Q: The target is a VapC family toxin from a type II toxin-antitoxin system of an Acidimicrobiia bacterium, and the design is a 75-residue minibinder.

Target: MRFVILLDTHVLVWCATGDTTRMSSARMDQIDAAIIEGQAGVSAATFWELELLRRKPANKSLRLPPTANLRLRLLSDGLREIAPTGDLMVRAVQLEDEGFHKDPMDRMIVATALQGGFQLATADAQIIAWANHTGRLELFDVQKD

Starting design: DDEEKKERLWREFRKEAIEYLAEDILELVKEKGLKDFDKSKVYDLLEKAANKPSNKELRKIRKELAKLYAEAEKA

In silico complex, binder last:
Amino acid sequence: MRFVILLDTHVLVWCATGDTTRMSSARMDQIDAAIIEGQAGVSAATFWELELLRRKPANKSLRLPPTANLRLRLLSDGLREIAPTGDLMVRAVQLEDEGFHKDPMDRMIVATALQGGFQLATADAQIIAWANHTGRLELFDVQKD
Amino acid sequence: DDEEKKERLWREFRKEAIEYLAEDILELVKEKGLKDFDKSKVYDLLEKAANKPSNKELRKIRKELAKLYAEAEKA
Repeated sequence: MRFVILLDTHVLVWCATGDTTRMSSARMDQIDAAIIEGQAGVSAATFWELELLRRKPANKSLRLPPTANLRLRLLSDGLREIAPTGDLMVRAVQLEDEGFHKDPMDRMIVATALQGGFQLATADAQIIAWANHTGRLELFDVQKD
Repeated sequence: DDEEKKERLWREFRKEAIEYLAEDILELVKEKGLKDFDKSKVYDLLEKAANKPSNKELRKIRKELAKLYAEAEKA
């Protein structure tokens, strides 16, 4: 694998919308550059999650472009995508044995980062706490200036 | 060139996000009946976003809109 940074779904949304109230501008610049250079990616599961978020009731939904169009544009710009294998799905569930929480999306994304040796760009406190406790997962800190 | 590619990355999405946030502010002001809220600040920021701003400028505009949203929520 040539890319280095795996983005969780919220980080991708913050980059796409330019939201520097949730992540630092300097880190957003680094992720933007990494995408252009082919050094950043997402799990395919992120696009499932984005489509679910787009379909929530209007007062709760994220207003994003149609997910299929967004995906095609991002891949064309250099974002990499990792489709889960059956082995990955089994390993995602097995994270429970190491004290990881029950969220299936978080399990899939973290399992992807572990299997590929990627740094995970996330602000999720439960993921960060697990990574710090176990030492298993490298993090890309999105809030550091 | 990489700087041109970086400038184009997210550009259209960031413009759309600004427009949506501005609409959300104006709707919140209307729903809460905030008669003293200065809507001209929202319209000024939308005009700046329409005048071919850089990606850096778009992120500044979004940040200013986020402050206005917080004001409307708190009011």

How does the design sit?

A: Its Leu9, Trp10 and Phe13 cover a largely hydrophobic patch that includes target Ala16, Ile35, Ile36, Leu70 and Leu74. Binder Arg14, Arg59 and Arg62 form salt bridges with target Asp32, Asp29 and Asp19 respectively, while binder Tyr20, Glu23 and Asp24 gather around target Arg63. All structures and outcomes here come from computation, not experiment.

Q: Is the L9F+Y20L mutant predicted to retain, exceed or fall short of the starting design's binding?

A: It falls short, so the start remains the baseline. Binder Phe9 trades target Asp32 for Leu74, and binder Leu20 still touches target Arg63 but loses the backbone hydrogen bond to it. Either substitution could be responsible.

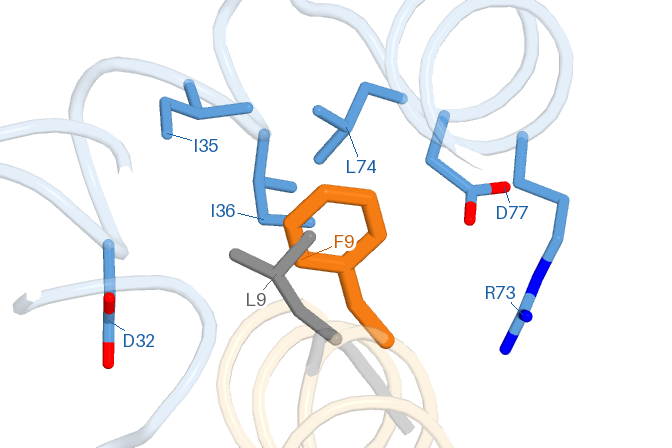
L9F near target Asp32, Ile35, Ile36 and Leu74, with the old side chain gray, the new one orange and target residues blue. Here and below, any dashes link polar atoms that lie close in one sampled model; a bond that most other predictions lack is treated as absent in the text.

Q: Does Y20V+R59N raise predicted binding?

A: It doesn't; it lowers it sharply, and no reliable pose emerges. Asparagine is probably too short, and lacks the charge, to replace binder Arg59 against target Asp29, though losing binder Tyr20 beside target Arg63 may also matter.

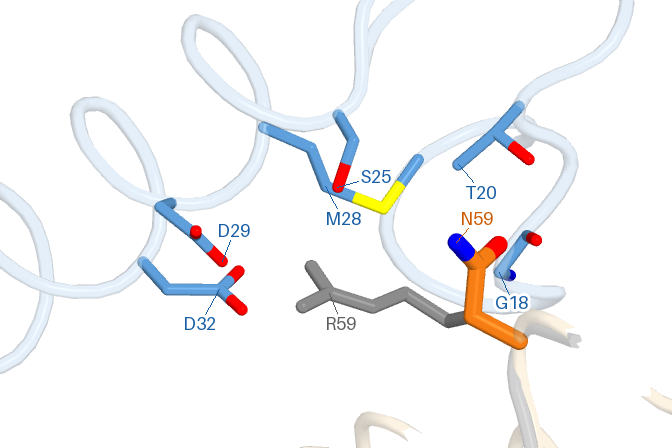
R59N, with the mutant laid onto the earlier pose, near target Gly18, Met28 and Asp29.

Q: Is W10F expected to favour or disfavour binding?

A: It favours binding and becomes the baseline. Binder Phe10 keeps tryptophan's contacts with target Cys15, Ala16, Ile35 and Leu74, giving up target Leu12 and a hydrogen bond to Asp32. The smaller ring may fit this hydrophobic pocket more comfortably, although the contacts alone don't explain the gain.

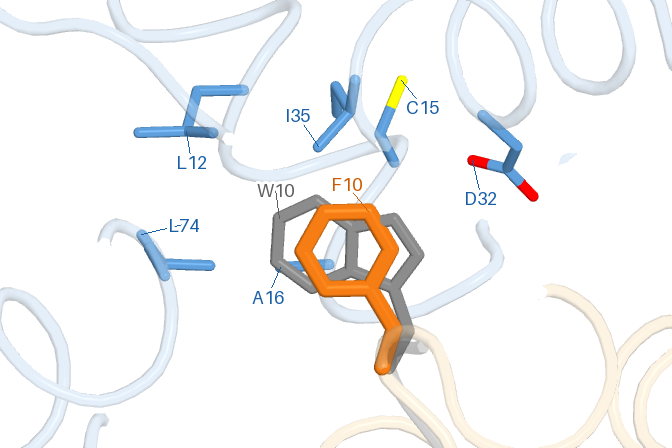
W10F among target Leu12, Cys15, Ala16, Asp32, Ile35 and Leu74.

Q: Does K6F+R14F improve modelled binding?

A: No, it makes it much worse, and the binder cannot be placed with confidence. In the baseline, Lys6 touches target Ile36, while binder Arg14 pairs with target Asp32 and hydrogen-bonds to the Cys15 backbone. Phenylalanine can make neither polar link, a plausible cause that this pair doesn't isolate.

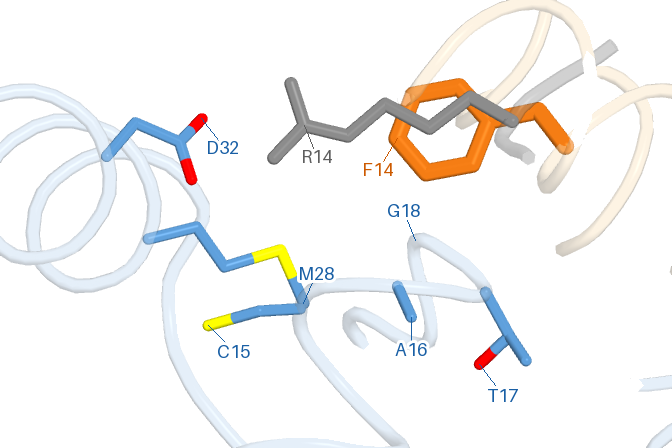
R14F near target Cys15, Thr17, Gly18 and Asp32.

Q: How does A17P+D24Q compare with the baseline's predicted binding?

A: It falls far short. The pose shifts, binder residue 17 moves from target Thr17 to Pro65, and binder Gln24 loses aspartate's salt bridge to target Arg63. Proline may distort the binder's second helix, adding to the cost of the lost charge.

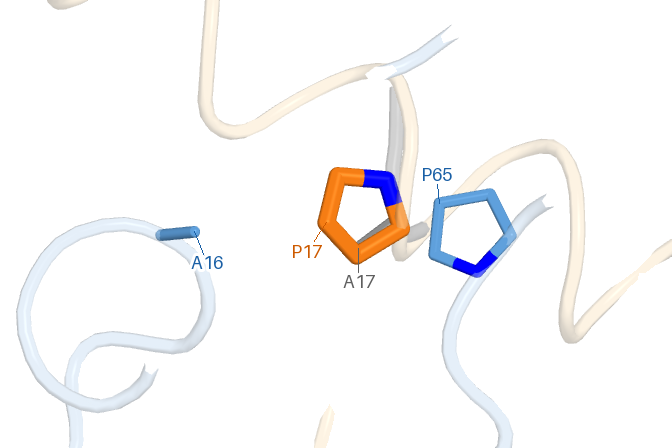
A17P, with the old binder laid onto the new pose, near target Ala16 and Pro65.

Q: Say whether K6V raises computed binding.

A: It doesn't; it lowers it. Binder Val6 keeps target Ile36 and adds Ala33, so the contacts don't account for the drop. Valine's poor fit in helices, or losing a positive charge near an acidic surface, might.

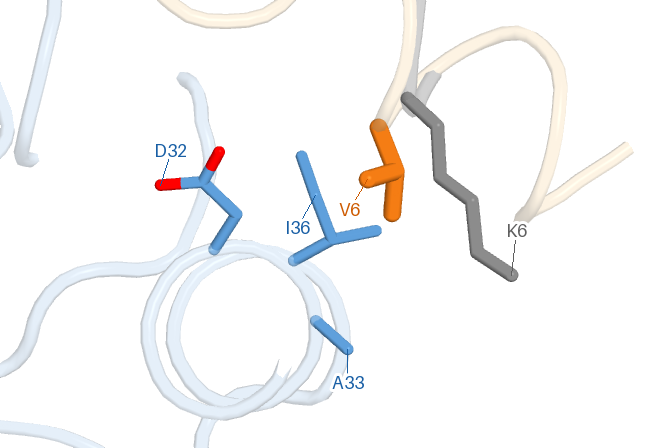
K6V beside target Asp32, Ala33 and Ile36.

Q: Does F10M favour or disfavour predicted binding?

A: It does neither, and the baseline keeps Phe10. Methionine still reaches target Cys15, Ala16 and Leu74, though not Ile35, suggesting that a flexible hydrophobic chain can stand in for the ring.

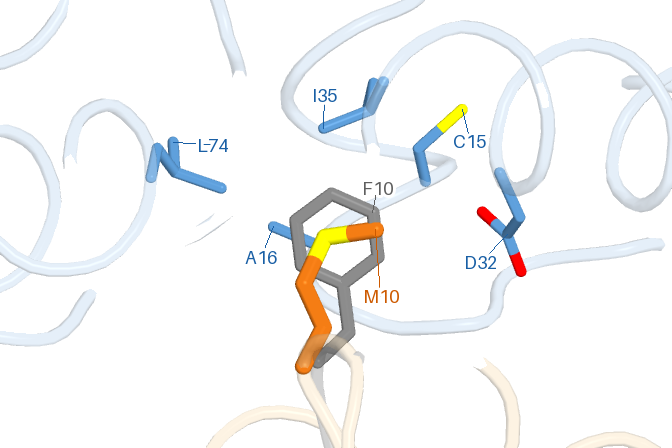
F10M among target Cys15, Ala16, Ile35 and Leu74.

Q: Is R14I+E23D expected to improve binding?

A: No, it makes it far worse. Binder Ile14 stays against target Thr17 and Gly18 but loses the polar links to Cys15 and Asp32. Binder Asp23, shorter than glutamate, no longer holds target Arg63, and the pose shifts. Both losses probably contribute.

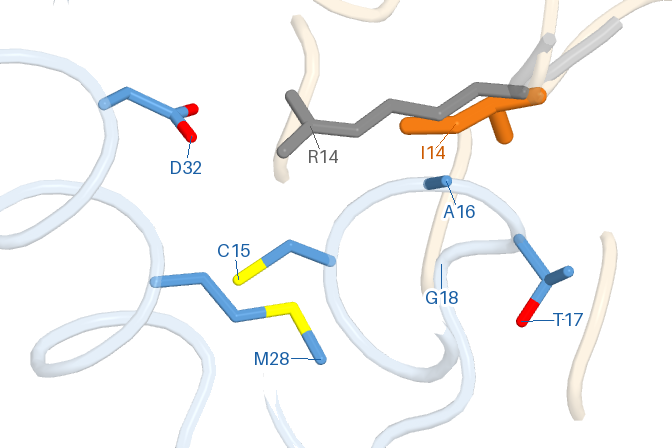
R14I near target Cys15, Thr17, Gly18 and Asp32.

Q: Does D2L+F13N retain, exceed or fall short of the baseline's modelled binding?

A: It exceeds it, and both substitutions join W10F in the baseline. Binder Leu2 reaches target Ile36, where aspartate had no stable partner. Binder Asn13 keeps target Pro65 but gives up Ala16, Leu70 and Arg73. The gain could come from the new hydrophobic contact, from shedding a bulky ring, or both.

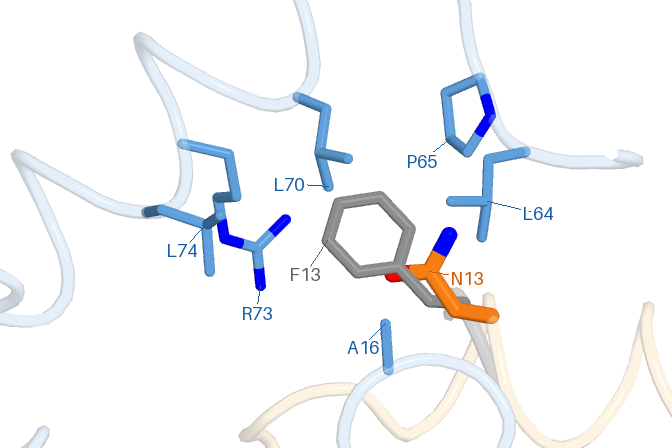
F13N near target Ala16, Pro65, Leu70 and Arg73.

Q: Does R62Y raise predicted binding?

A: It doesn't; binding is flat, and the baseline keeps Arg62. Tyrosine rests against target Asp19 without the salt bridge or the hydrogen bond to the target's Thr17 backbone, so those links appear dispensable.

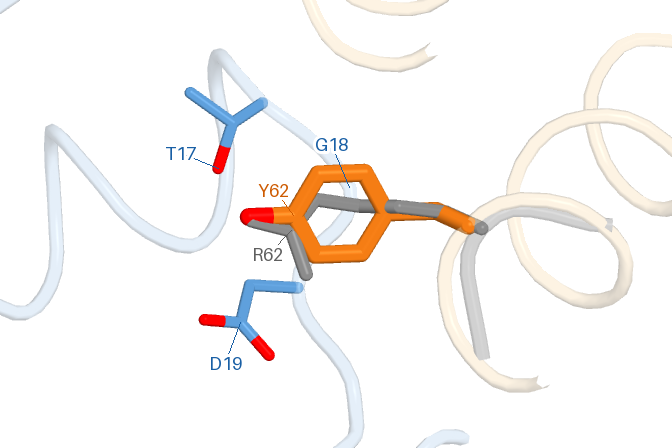
R62Y beside target Thr17, Gly18 and Asp19.

Q: Comment on whether R8D+R14W favours or disfavours computed binding.

A: It strongly disfavours it, leaving no dependable pose. Binder Arg8 only grazes target Arg73 in the baseline, so suspicion falls on losing binder Arg14, whose salt bridge tryptophan cannot replace. The charge reversal at position 8 may still contribute.

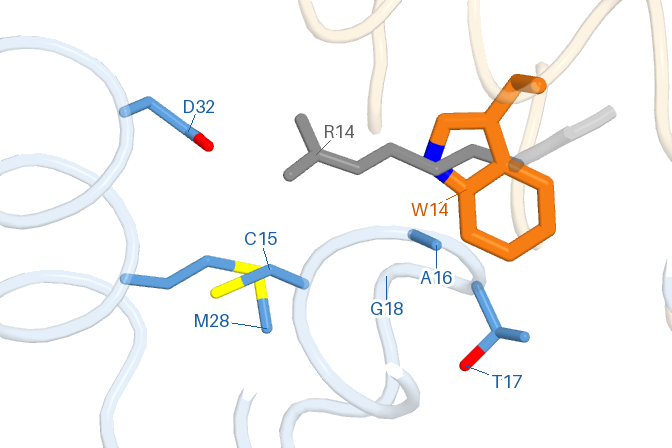
R14W near target Cys15, Gly18, Met28 and Asp32.

Q: Does L9I+R59D improve predicted binding?

A: No, it makes it much worse, and the binder's placement becomes uncertain. The baseline's Arg59 pairs with target Asp29 and Asp32, which would probably repel an aspartate. Isoleucine may also disturb the fit that binder Leu9 has against target Ile35 and Ile36.

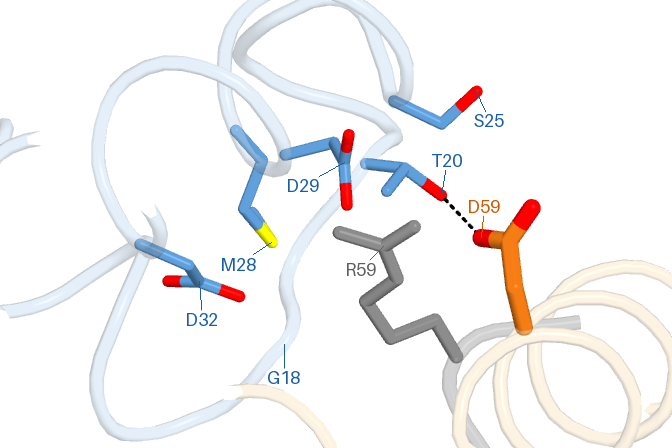
R59D near target Ser25, Met28, Asp29 and Asp32.

Q: How does K6V compare in predicted binding on the present baseline?

A: It falls short again. Lysine and valine both touch target Ile36, so the contacts offer no explanation, but the repeat supports keeping binder Lys6.

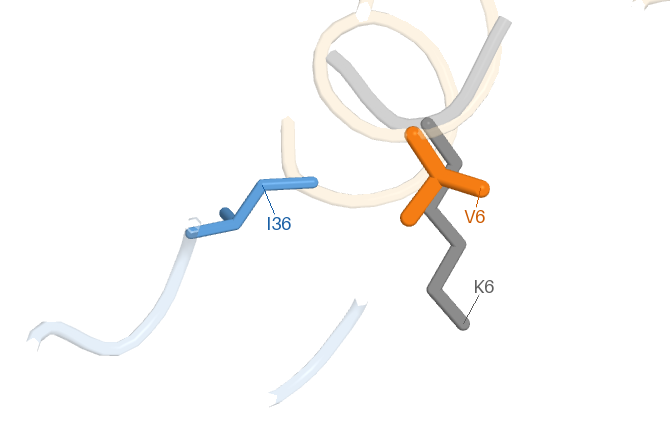
K6V beside target Ile36.

Q: Is F10P+R62Y expected to raise binding?

A: No, it lowers it greatly. Binder Pro10 leaves the hydrophobic pocket and only brushes target Asp77, while binder Tyr62 lacks the salt bridge to target Asp19. Since R62Y alone is neutral, proline is the likely cause.

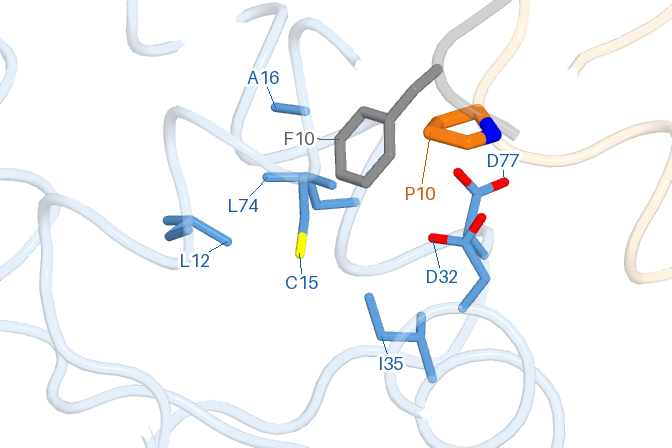
F10P near target Cys15, Ala16, Ile35, Leu74 and Asp77.

Q: Does F10L+R59L favour or disfavour modelled binding?

A: It does neither, so the baseline stands. Binder Leu10 moves to target Asp32, Ile36 and Asp77, and binder Leu59 keeps target Gly18 and Met28 without arginine's polar links. New contacts may compensate: binder Lys6 pairs with target Asp29, and binder Leu2 reaches target Ala33 and Glu37.

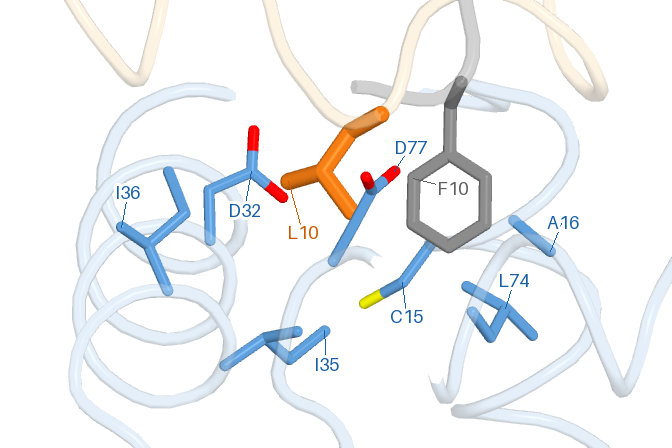
F10L near target Ala16, Asp32, Ile36, Leu74 and Asp77.

Q: Does F10W improve computed binding?

A: No, it makes it far worse. Binder Trp10 regains target Leu12 and the hydrogen bond to Asp32, yet more contact doesn't mean a better fit. The larger ring may crowd the pocket, consistent with the earlier gain from W10F.

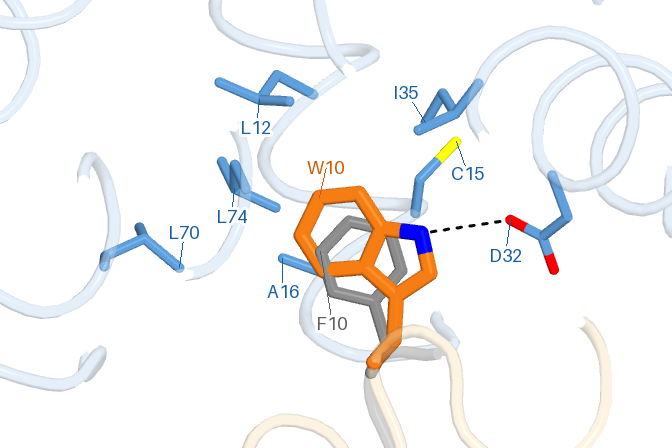
F10W among target Leu12, Cys15, Ala16, Asp32, Ile35 and Leu74.

Q: Is F10W+R62Y predicted to retain, exceed or fall short of the baseline's binding?

A: It falls short. Binder Trp10 again hydrogen-bonds to target Asp32 but now misses Ile35, and binder Tyr62 touches only target Asp19. The drop is milder than with F10W alone, which the contacts don't explain.

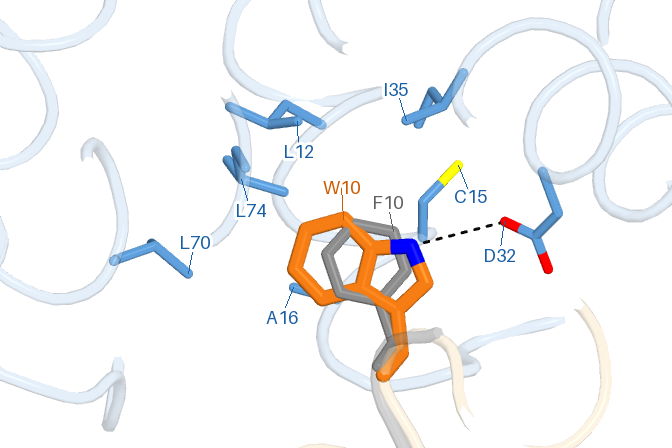
F10W near target Leu12, Ala16, Asp32, Leu70 and Leu74.

Q: Which design comes out best?

A: The one carrying D2L+W10F+F13N, which is predicted to bind far better than the start and has a confidently modelled interface.

Final design: DLEEKKERLFRENRKEAIEYLAEDILELVKEKGLKDFDKSKVYDLLEKAANKPSNKELRKIRKELAKLYAEAEKA

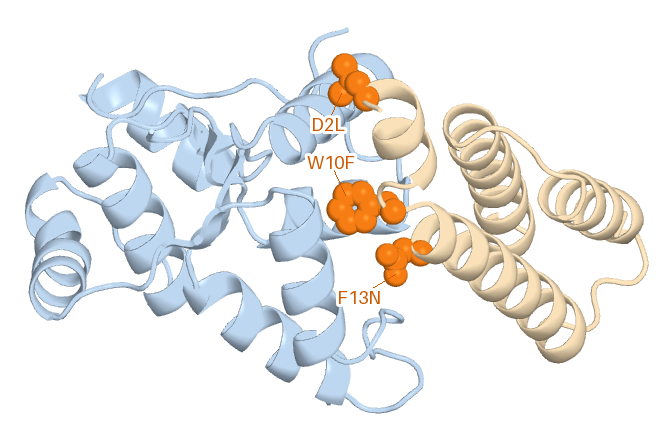
The final complex, with the target pale blue, the binder pale orange and the D2L+W10F+F13N side chains as orange spheres.

Q: What does this target want from a binder?

A: The predictions favour a hydrophobic centre flanked by complementary charges. Binder position 10 suits phenylalanine or methionine against target Cys15, Ala16 and Leu74, with binder Leu9 alongside on target Ile35 and Ile36. Binder Leu2 and Asn13 are favoured as a pair, and lysine beats valine at position 6.

Around that centre, they favour binder Arg14 and Arg59 facing target Asp32 and Asp29, and binder Tyr20, Glu23 and Asp24 around target Arg63, though all of this evidence comes from double mutants. Every mutant lacking Arg14 fares far worse, whereas position 59 accepts leucine alongside F10L and position 62 accepts tyrosine. The predictions argue against tryptophan or proline at position 10 and, less certainly, against proline at 17 and asparagine or aspartate at 59.